Target, a GNAT-family acetyltransferase from Burkholderia: MLIRVATLADAIPLAELKRDTFRETFLQDGFGIDYPPNDLAEYEARTYSVAAITEQLGDPQCRTWVAEGDDGTLVGYAHAGPCKLPHPEVADGSGEIHQIYLRRGTQGTGAGRALFDAALEYLAATRPGPVWLGVWSGNAKAIAFYEKAGFKRVGTYDFKVGASTDLEFIYRR

Starting design, a 76-residue minibinder: MSALEELAVAIYKIVERYVAYWERKGDTPESREAIRIFREHMAKLKRMLESGNIDRKEFLELAERVTADMEKFPPQ

Structure prediction before any mutation:
């Protein structure tokens, strides 16, 4: 298992990885959220296009890490950059871990911890103040992981996919 | 359009913005070097796209080099 910074050469497999991990985490085989099909299709086309991922990889304000299996397959990722959470104490220049996801079957390998630690180290070295993250209120395992890592719940916000609204918790450390 | 062509177009657009940034910084040794490197990348990407048949290995190696050069010459 190799943790490394993603490059523009990763954009195509990373787009696939992001779409796959979103589906595995939130849809019927994960948390079971039942998004209207047209809303889901629009969200995925906009969010997980090669163009969208390439823009993320080329953004100097952000960084992406990938977990690479022994065969070169991408099995997880983390993304971090400027904090966009709607909390009144978010200062200009604050940092956020935006996403950490693993393919199903990769849990228990230490990849999630390694991705999380890489993102924390990056934000601590490059941005002032606490590290921020948002997490879906029903994701008990991620919540327990963040709380054990010293993160504190300090707010909520609504995340929308089309007409659907998901309650998110705001955490910082 | 193939996935490689989509990526090549997307990279070309990013590199074009890097050239524009460094052109605005004025005429310095750093800006001249950044512009030279990024214009060379744009020329290679353009030739690959014009060919209609992007060699996957050559393109991914170029994408790695573009990434490294963007890190060496980041916009502010």

The site on the target comprised helical residues L8, A9, A11, I12, V50, A51, T54, E55 and G58, loop residues A6, T7, P60 and Q61, and R63 on a strand. The binder met this largely nonpolar surface with helix 1, helix 3 and the loop at its C-terminus. Every structure and binding outcome described here was predicted by computation, and none was measured in an assay. Each candidate carried swaps made on the incumbent, the best design up to that point.

The first candidate combined I14Y and V66Y. In helix 1, I14 had rested against target T54 and E55, while V66 in helix 3 had touched target L8. The candidate ranked far worse than the starting design and was dropped. No reliable binding arrangement emerged, so new contacts could not be assigned. Two aromatic rings in place of compact aliphatic side chains may have crowded the interface, though neither swap could be blamed alone.

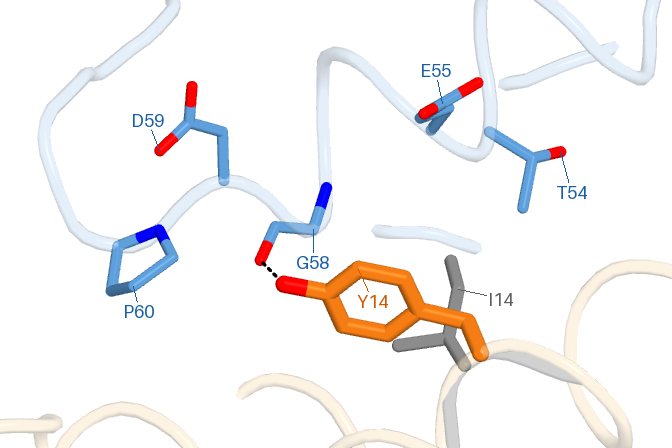
I14Y beside target T54, E55, G58, D59 and P60, with the old side chain in gray, the new one in orange and target residues in blue. Only one of the repeated predictions is pictured each time, with dashes for its possible hydrogen bonds; the text counts only contacts that most of the models share.

Next came A3I with T67I. A3, early in helix 1, had touched target I12. T67 in helix 3 had leaned on target T7 and hydrogen-bonded to the backbone of target L8. The pair was computed to be strongly unfavorable, and the binder could not be placed with confidence. Isoleucine is branched like threonine but has no hydroxyl, so losing that hydrogen bond was one plausible cause and added bulk at position 3 another.

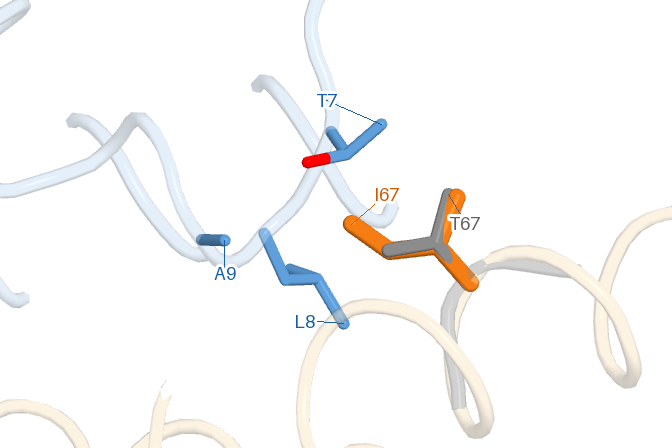
T67I laid onto the incumbent's pose, near target T7, L8 and A9.

V66S and T67M changed neighbors in helix 3, the valine that met target L8 and the threonine that engaged target T7 and the L8 backbone. This candidate underperformed in silico by a wide margin, and its position on the target was uncertain. Serine offers little nonpolar surface and methionine lacks a hydroxyl, so both ways of holding target L8 may have suffered at once.

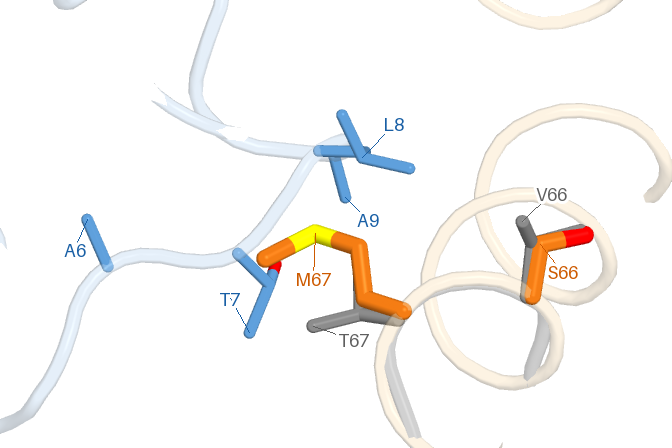
T67M and V66S superimposed on the incumbent's pose, with target A6, T7, L8 and A9.

Another candidate paired E64L with P75N. E64 in helix 3 had contacted target T7 and A9, hydrogen-bonding to the former, and P75 in the terminal loop had lain against target P60. Binding was predicted to be much weaker, leaving the starting design as the incumbent. L64 kept both contacts without the hydrogen bond, while N75 only grazed target P60 and binder Q76 settled against it. Either loss could have mattered, as the swaps were not separated.

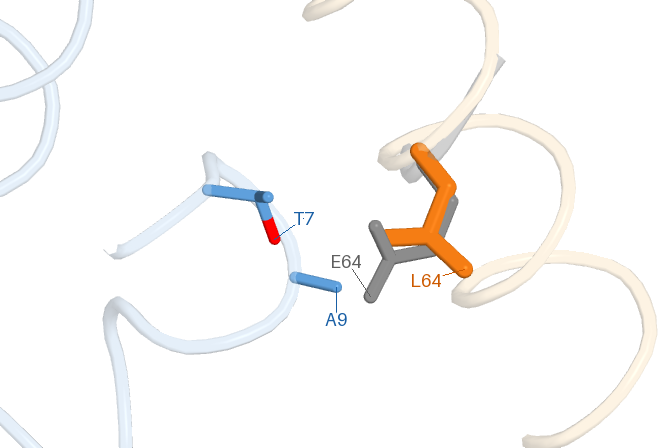
E64L next to target T7 and A9.

A20G in helix 1 and P74K in the terminal loop replaced two residues that had made no consistent contact with the target. The candidate ranked better and became the incumbent. G20 still had no steady contact, but K74 lay along target P60 and hydrogen-bonded to its backbone, and binder E71 gained a salt bridge with target R63. These additions probably outweighed having the positive lysine near the equally positive R63, although a contribution from the glycine could not be excluded.

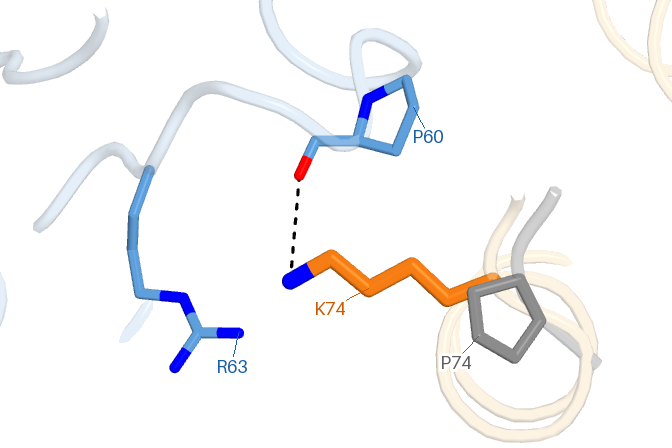
P74K with target P60 and R63.

On that background, E64Q and K74M altered two hydrogen-bonding residues, the glutamate at target T7 and A9 and the lysine at target P60. Together they were predicted to be severely damaging. Q64 retained only the A9 contact, and M74 stayed against P60 with no hydrogen bond. Methionine also removed the like charge near target R63, but any relief was apparently too small to offset what the two swaps cost.

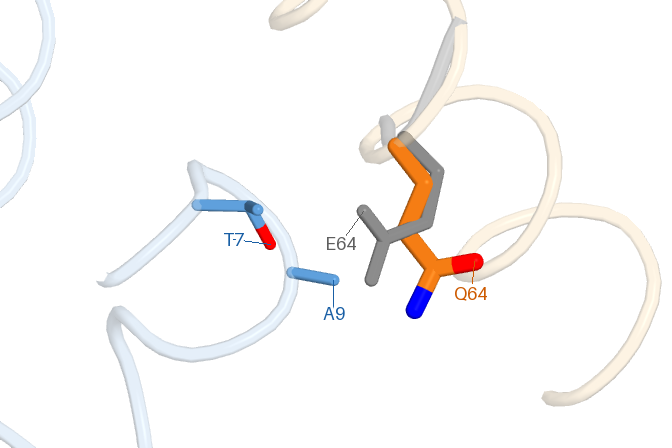
E64Q alongside target T7 and A9.

E64A was then combined with M70F, both in helix 3. E64 had engaged target T7 and A9, and M70 had rested on target G58. The result ranked far below the incumbent. A64 scarcely reached either former partner, whereas F70 kept G58 and added target L8. The shortened side chain, a poor fit of the rigid ring, or both might have been responsible; the contacts did not settle it.

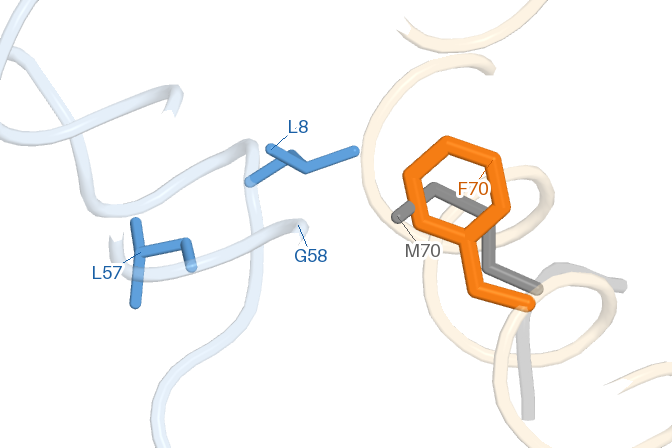
M70F among target L8, L57 and G58.

E6I and K74I introduced two isoleucines. E6 in helix 1 had only brushed target V50, while K74 had held the backbone of target P60. This combination was computed to be highly unfavorable. I6 made fuller contact with V50, but I74 hardly touched P60. Binder P75 also left P60, and binder Y18 lost a hydrogen bond that it had made to the backbone of target G58, suggesting that this whole end of the interface had loosened.

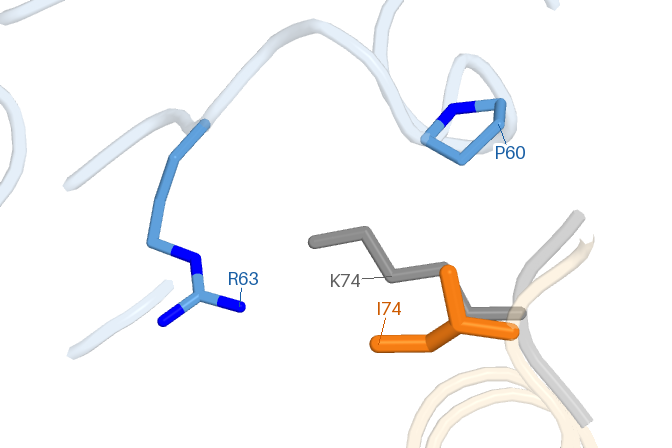
K74I near target P60 and R63.

The next candidate carried A10I and K74S. A10 in helix 1 had sat against target T54, and K74 had been hydrogen-bonded to target P60. It was predicted to bind far more weakly. I10 spread across target V50, A51 and T54, yet binder A3 lost target I12 and binder L7 lost target V50, as though the larger residue had wedged helix 1 outward. S74 made only glancing contact with P60, probably being too short to stand in for lysine.

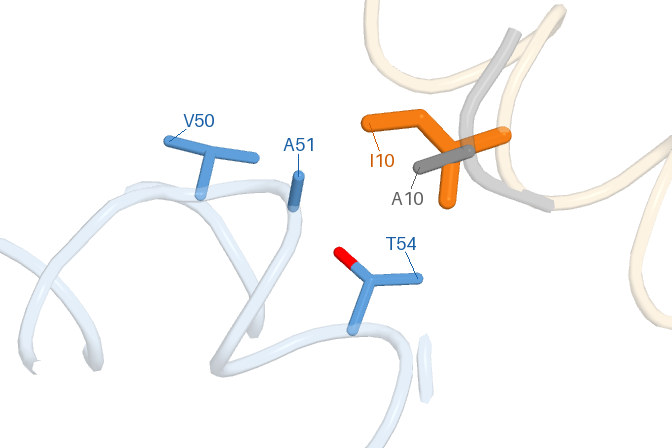
A10I facing target V50, A51 and T54.

L7F and I14Y put two aromatic rings on helix 1. L7 had nestled among target A11, I12, V50 and T54, and in this incumbent I14 had touched target T54 and G58. The candidate badly underperformed in silico, yielding no trustworthy model of the complex. Both candidates containing I14Y had now behaved this way, which hinted that tyrosine was too large for a position so close to the target's helix.

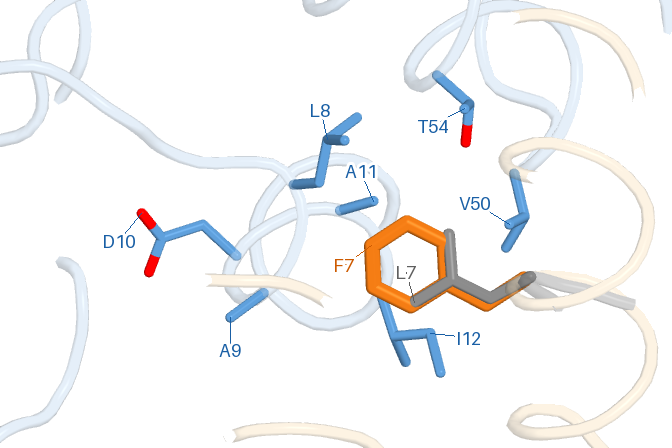
L7F overlaid on the incumbent's pose, with target residues including A11, I12, V50 and T54.

L7F was also paired with L4Y in the same helix. L4 had barely reached target I12, whereas L7 had occupied the patch formed by target A11, I12, V50 and T54. This candidate ranked worse and was not kept. Y4 lay on I12, and F7 held all of leucine's partners while adding target L8 and A9. Binder E6 and A10 picked up target A51, but binder A3 left I12 and Y18 lost its bond to target G58. The rings seemed to fit only by shifting the helix.

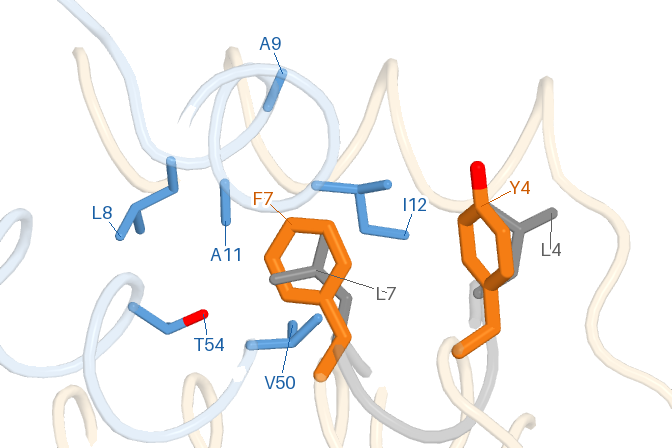
L7F and L4Y with target L8, A9, A11, I12, V50 and T54.

A3L and A63Y enlarged two alanines, A3 against target I12 and A63, in helix 3, against target L8 and A9. The swaps were predicted to be very damaging, and no dependable placement of the binder was found. An alanine already in contact often leaves little room for anything larger, so tyrosine may have forced the surfaces apart, though the leucine could have contributed.

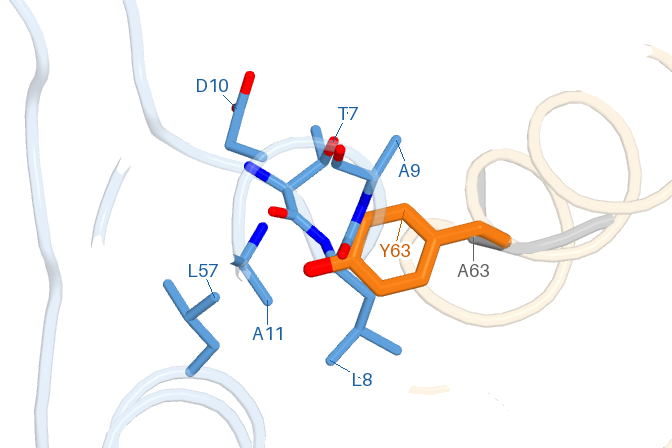
A63Y laid onto the incumbent's pose, with target residues including T7, L8, A9 and L57.

A3D and A10M followed, replacing the helix 1 alanines that had touched target I12 and T54, respectively. The pair was computed to be unfavorable. D3 remained against I12, and M10 extended over target V50, A51 and T54. The contacts alone did not explain the decline. A carboxylate beside nonpolar I12 may have been costly, and once again a larger residue at position 10 had come without any overall gain.

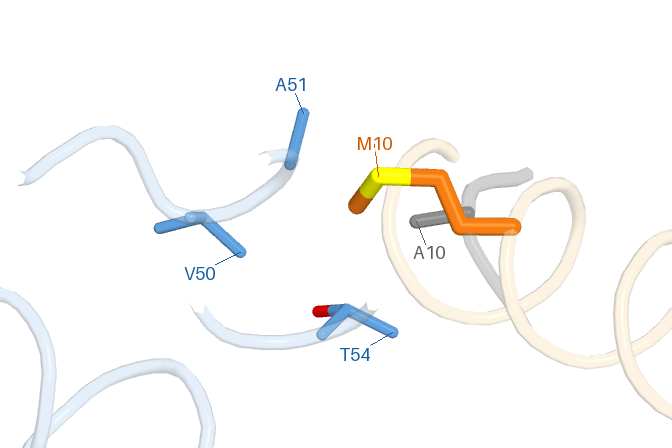
A10M beside target V50, A51 and T54.

I14V and E64V placed a valine in each contacting helix. I14 had met target T54 and G58, and E64 had touched target T7 and A9, with a hydrogen bond to T7. This candidate outperformed the incumbent in silico and replaced it. V14 contacted target T54, E55 and G58, while V64 only skimmed T7 and A9. The smaller residue at 14 may have let helix 1 seat more comfortably, but neither swap was isolated. The E64 hydrogen bond was evidently dispensable here, which cast more suspicion on the swaps that had accompanied E64L, E64Q and E64A.

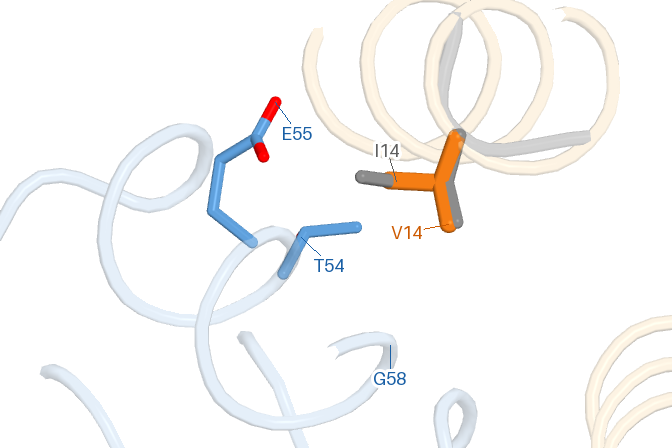
I14V with target T54, E55 and G58.

From that incumbent, I11V and L60G trimmed two nonpolar side chains. I11 in helix 1 had pressed on target L8, and L60 in helix 3 had covered target A9. The candidate was predicted to bind more weakly. V11 still reached L8, but G60 had almost no contact with A9, and binder V14 lost target G58. Reduced nonpolar burial was a likely cause, perhaps compounded by glycine's tendency to destabilize helices.

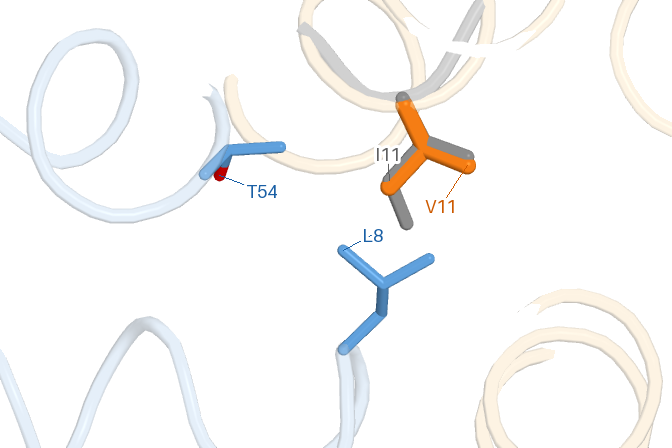
I11V near target L8 and T54.

L60I came with T67W, changing the leucine on target A9 and the threonine that had touched target T7 and bonded to the L8 backbone. The candidate ranked worse and was set aside. I60 had no lasting contact, while W67 lay against target T7, L8 and L57 without the hydrogen bond. Binder A10 gained target A51, but binder V14 lost target E55 and G58, and binder A63 lost L8. The indole appeared to find room at the expense of the fit elsewhere.

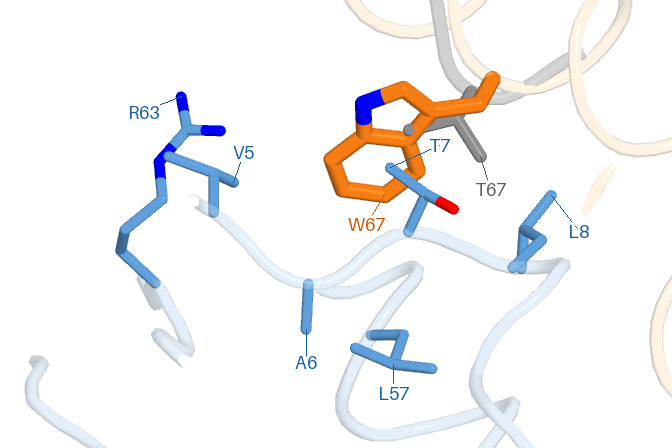
T67W among target V5, A6, T7, L8, L57 and R63.

The best design overall carried A20G, P74K, I14V and E64V, and it ranked far better than the starting design, with a confidently predicted interface.

Final sequence: MSALEELAVAIYKVVERYVGYWERKGDTPESREAIRIFREHMAKLKRMLESGNIDRKEFLELAVRVTADMEKFKPQ

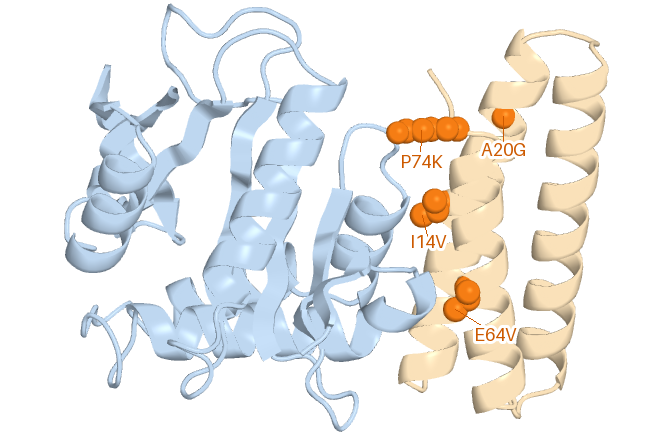
The whole final complex, with the target in pale blue, the binder in pale orange and the side chains that differ from the start as orange spheres.

The predictions favored a binder with a close-fitting aliphatic face. Binder I11, A63, V66 and M70 surrounded target L8, binder L60 covered target A9, and binder L7 sat among target A11, I12, V50 and T54. Against target T54, the preferred residues were small, alanine at binder position 10 and valine at 14. Polar side chains bordered this core. Binder T67, Y18 and K74 hydrogen-bonded to the target backbone at L8, G58 and P60, respectively, and binder R17 and E71 formed salt bridges with target E55 and R63. Lysine at 74 was favored despite the nearby positive charge, with binder P75 also resting on target P60, while position 64 did not need a hydrogen bond.

As for what to avoid, every candidate that added an aromatic ring, enlarged the binder alanines at 3, 10 or 63, or replaced binder L60, T67 or K74 ranked worse. Because swaps always came in pairs, these were trends and not verdicts on single residues. Larger side chains often touched more of the target, but the predictions favored a compact core that left the surrounding backbone hydrogen bonds intact.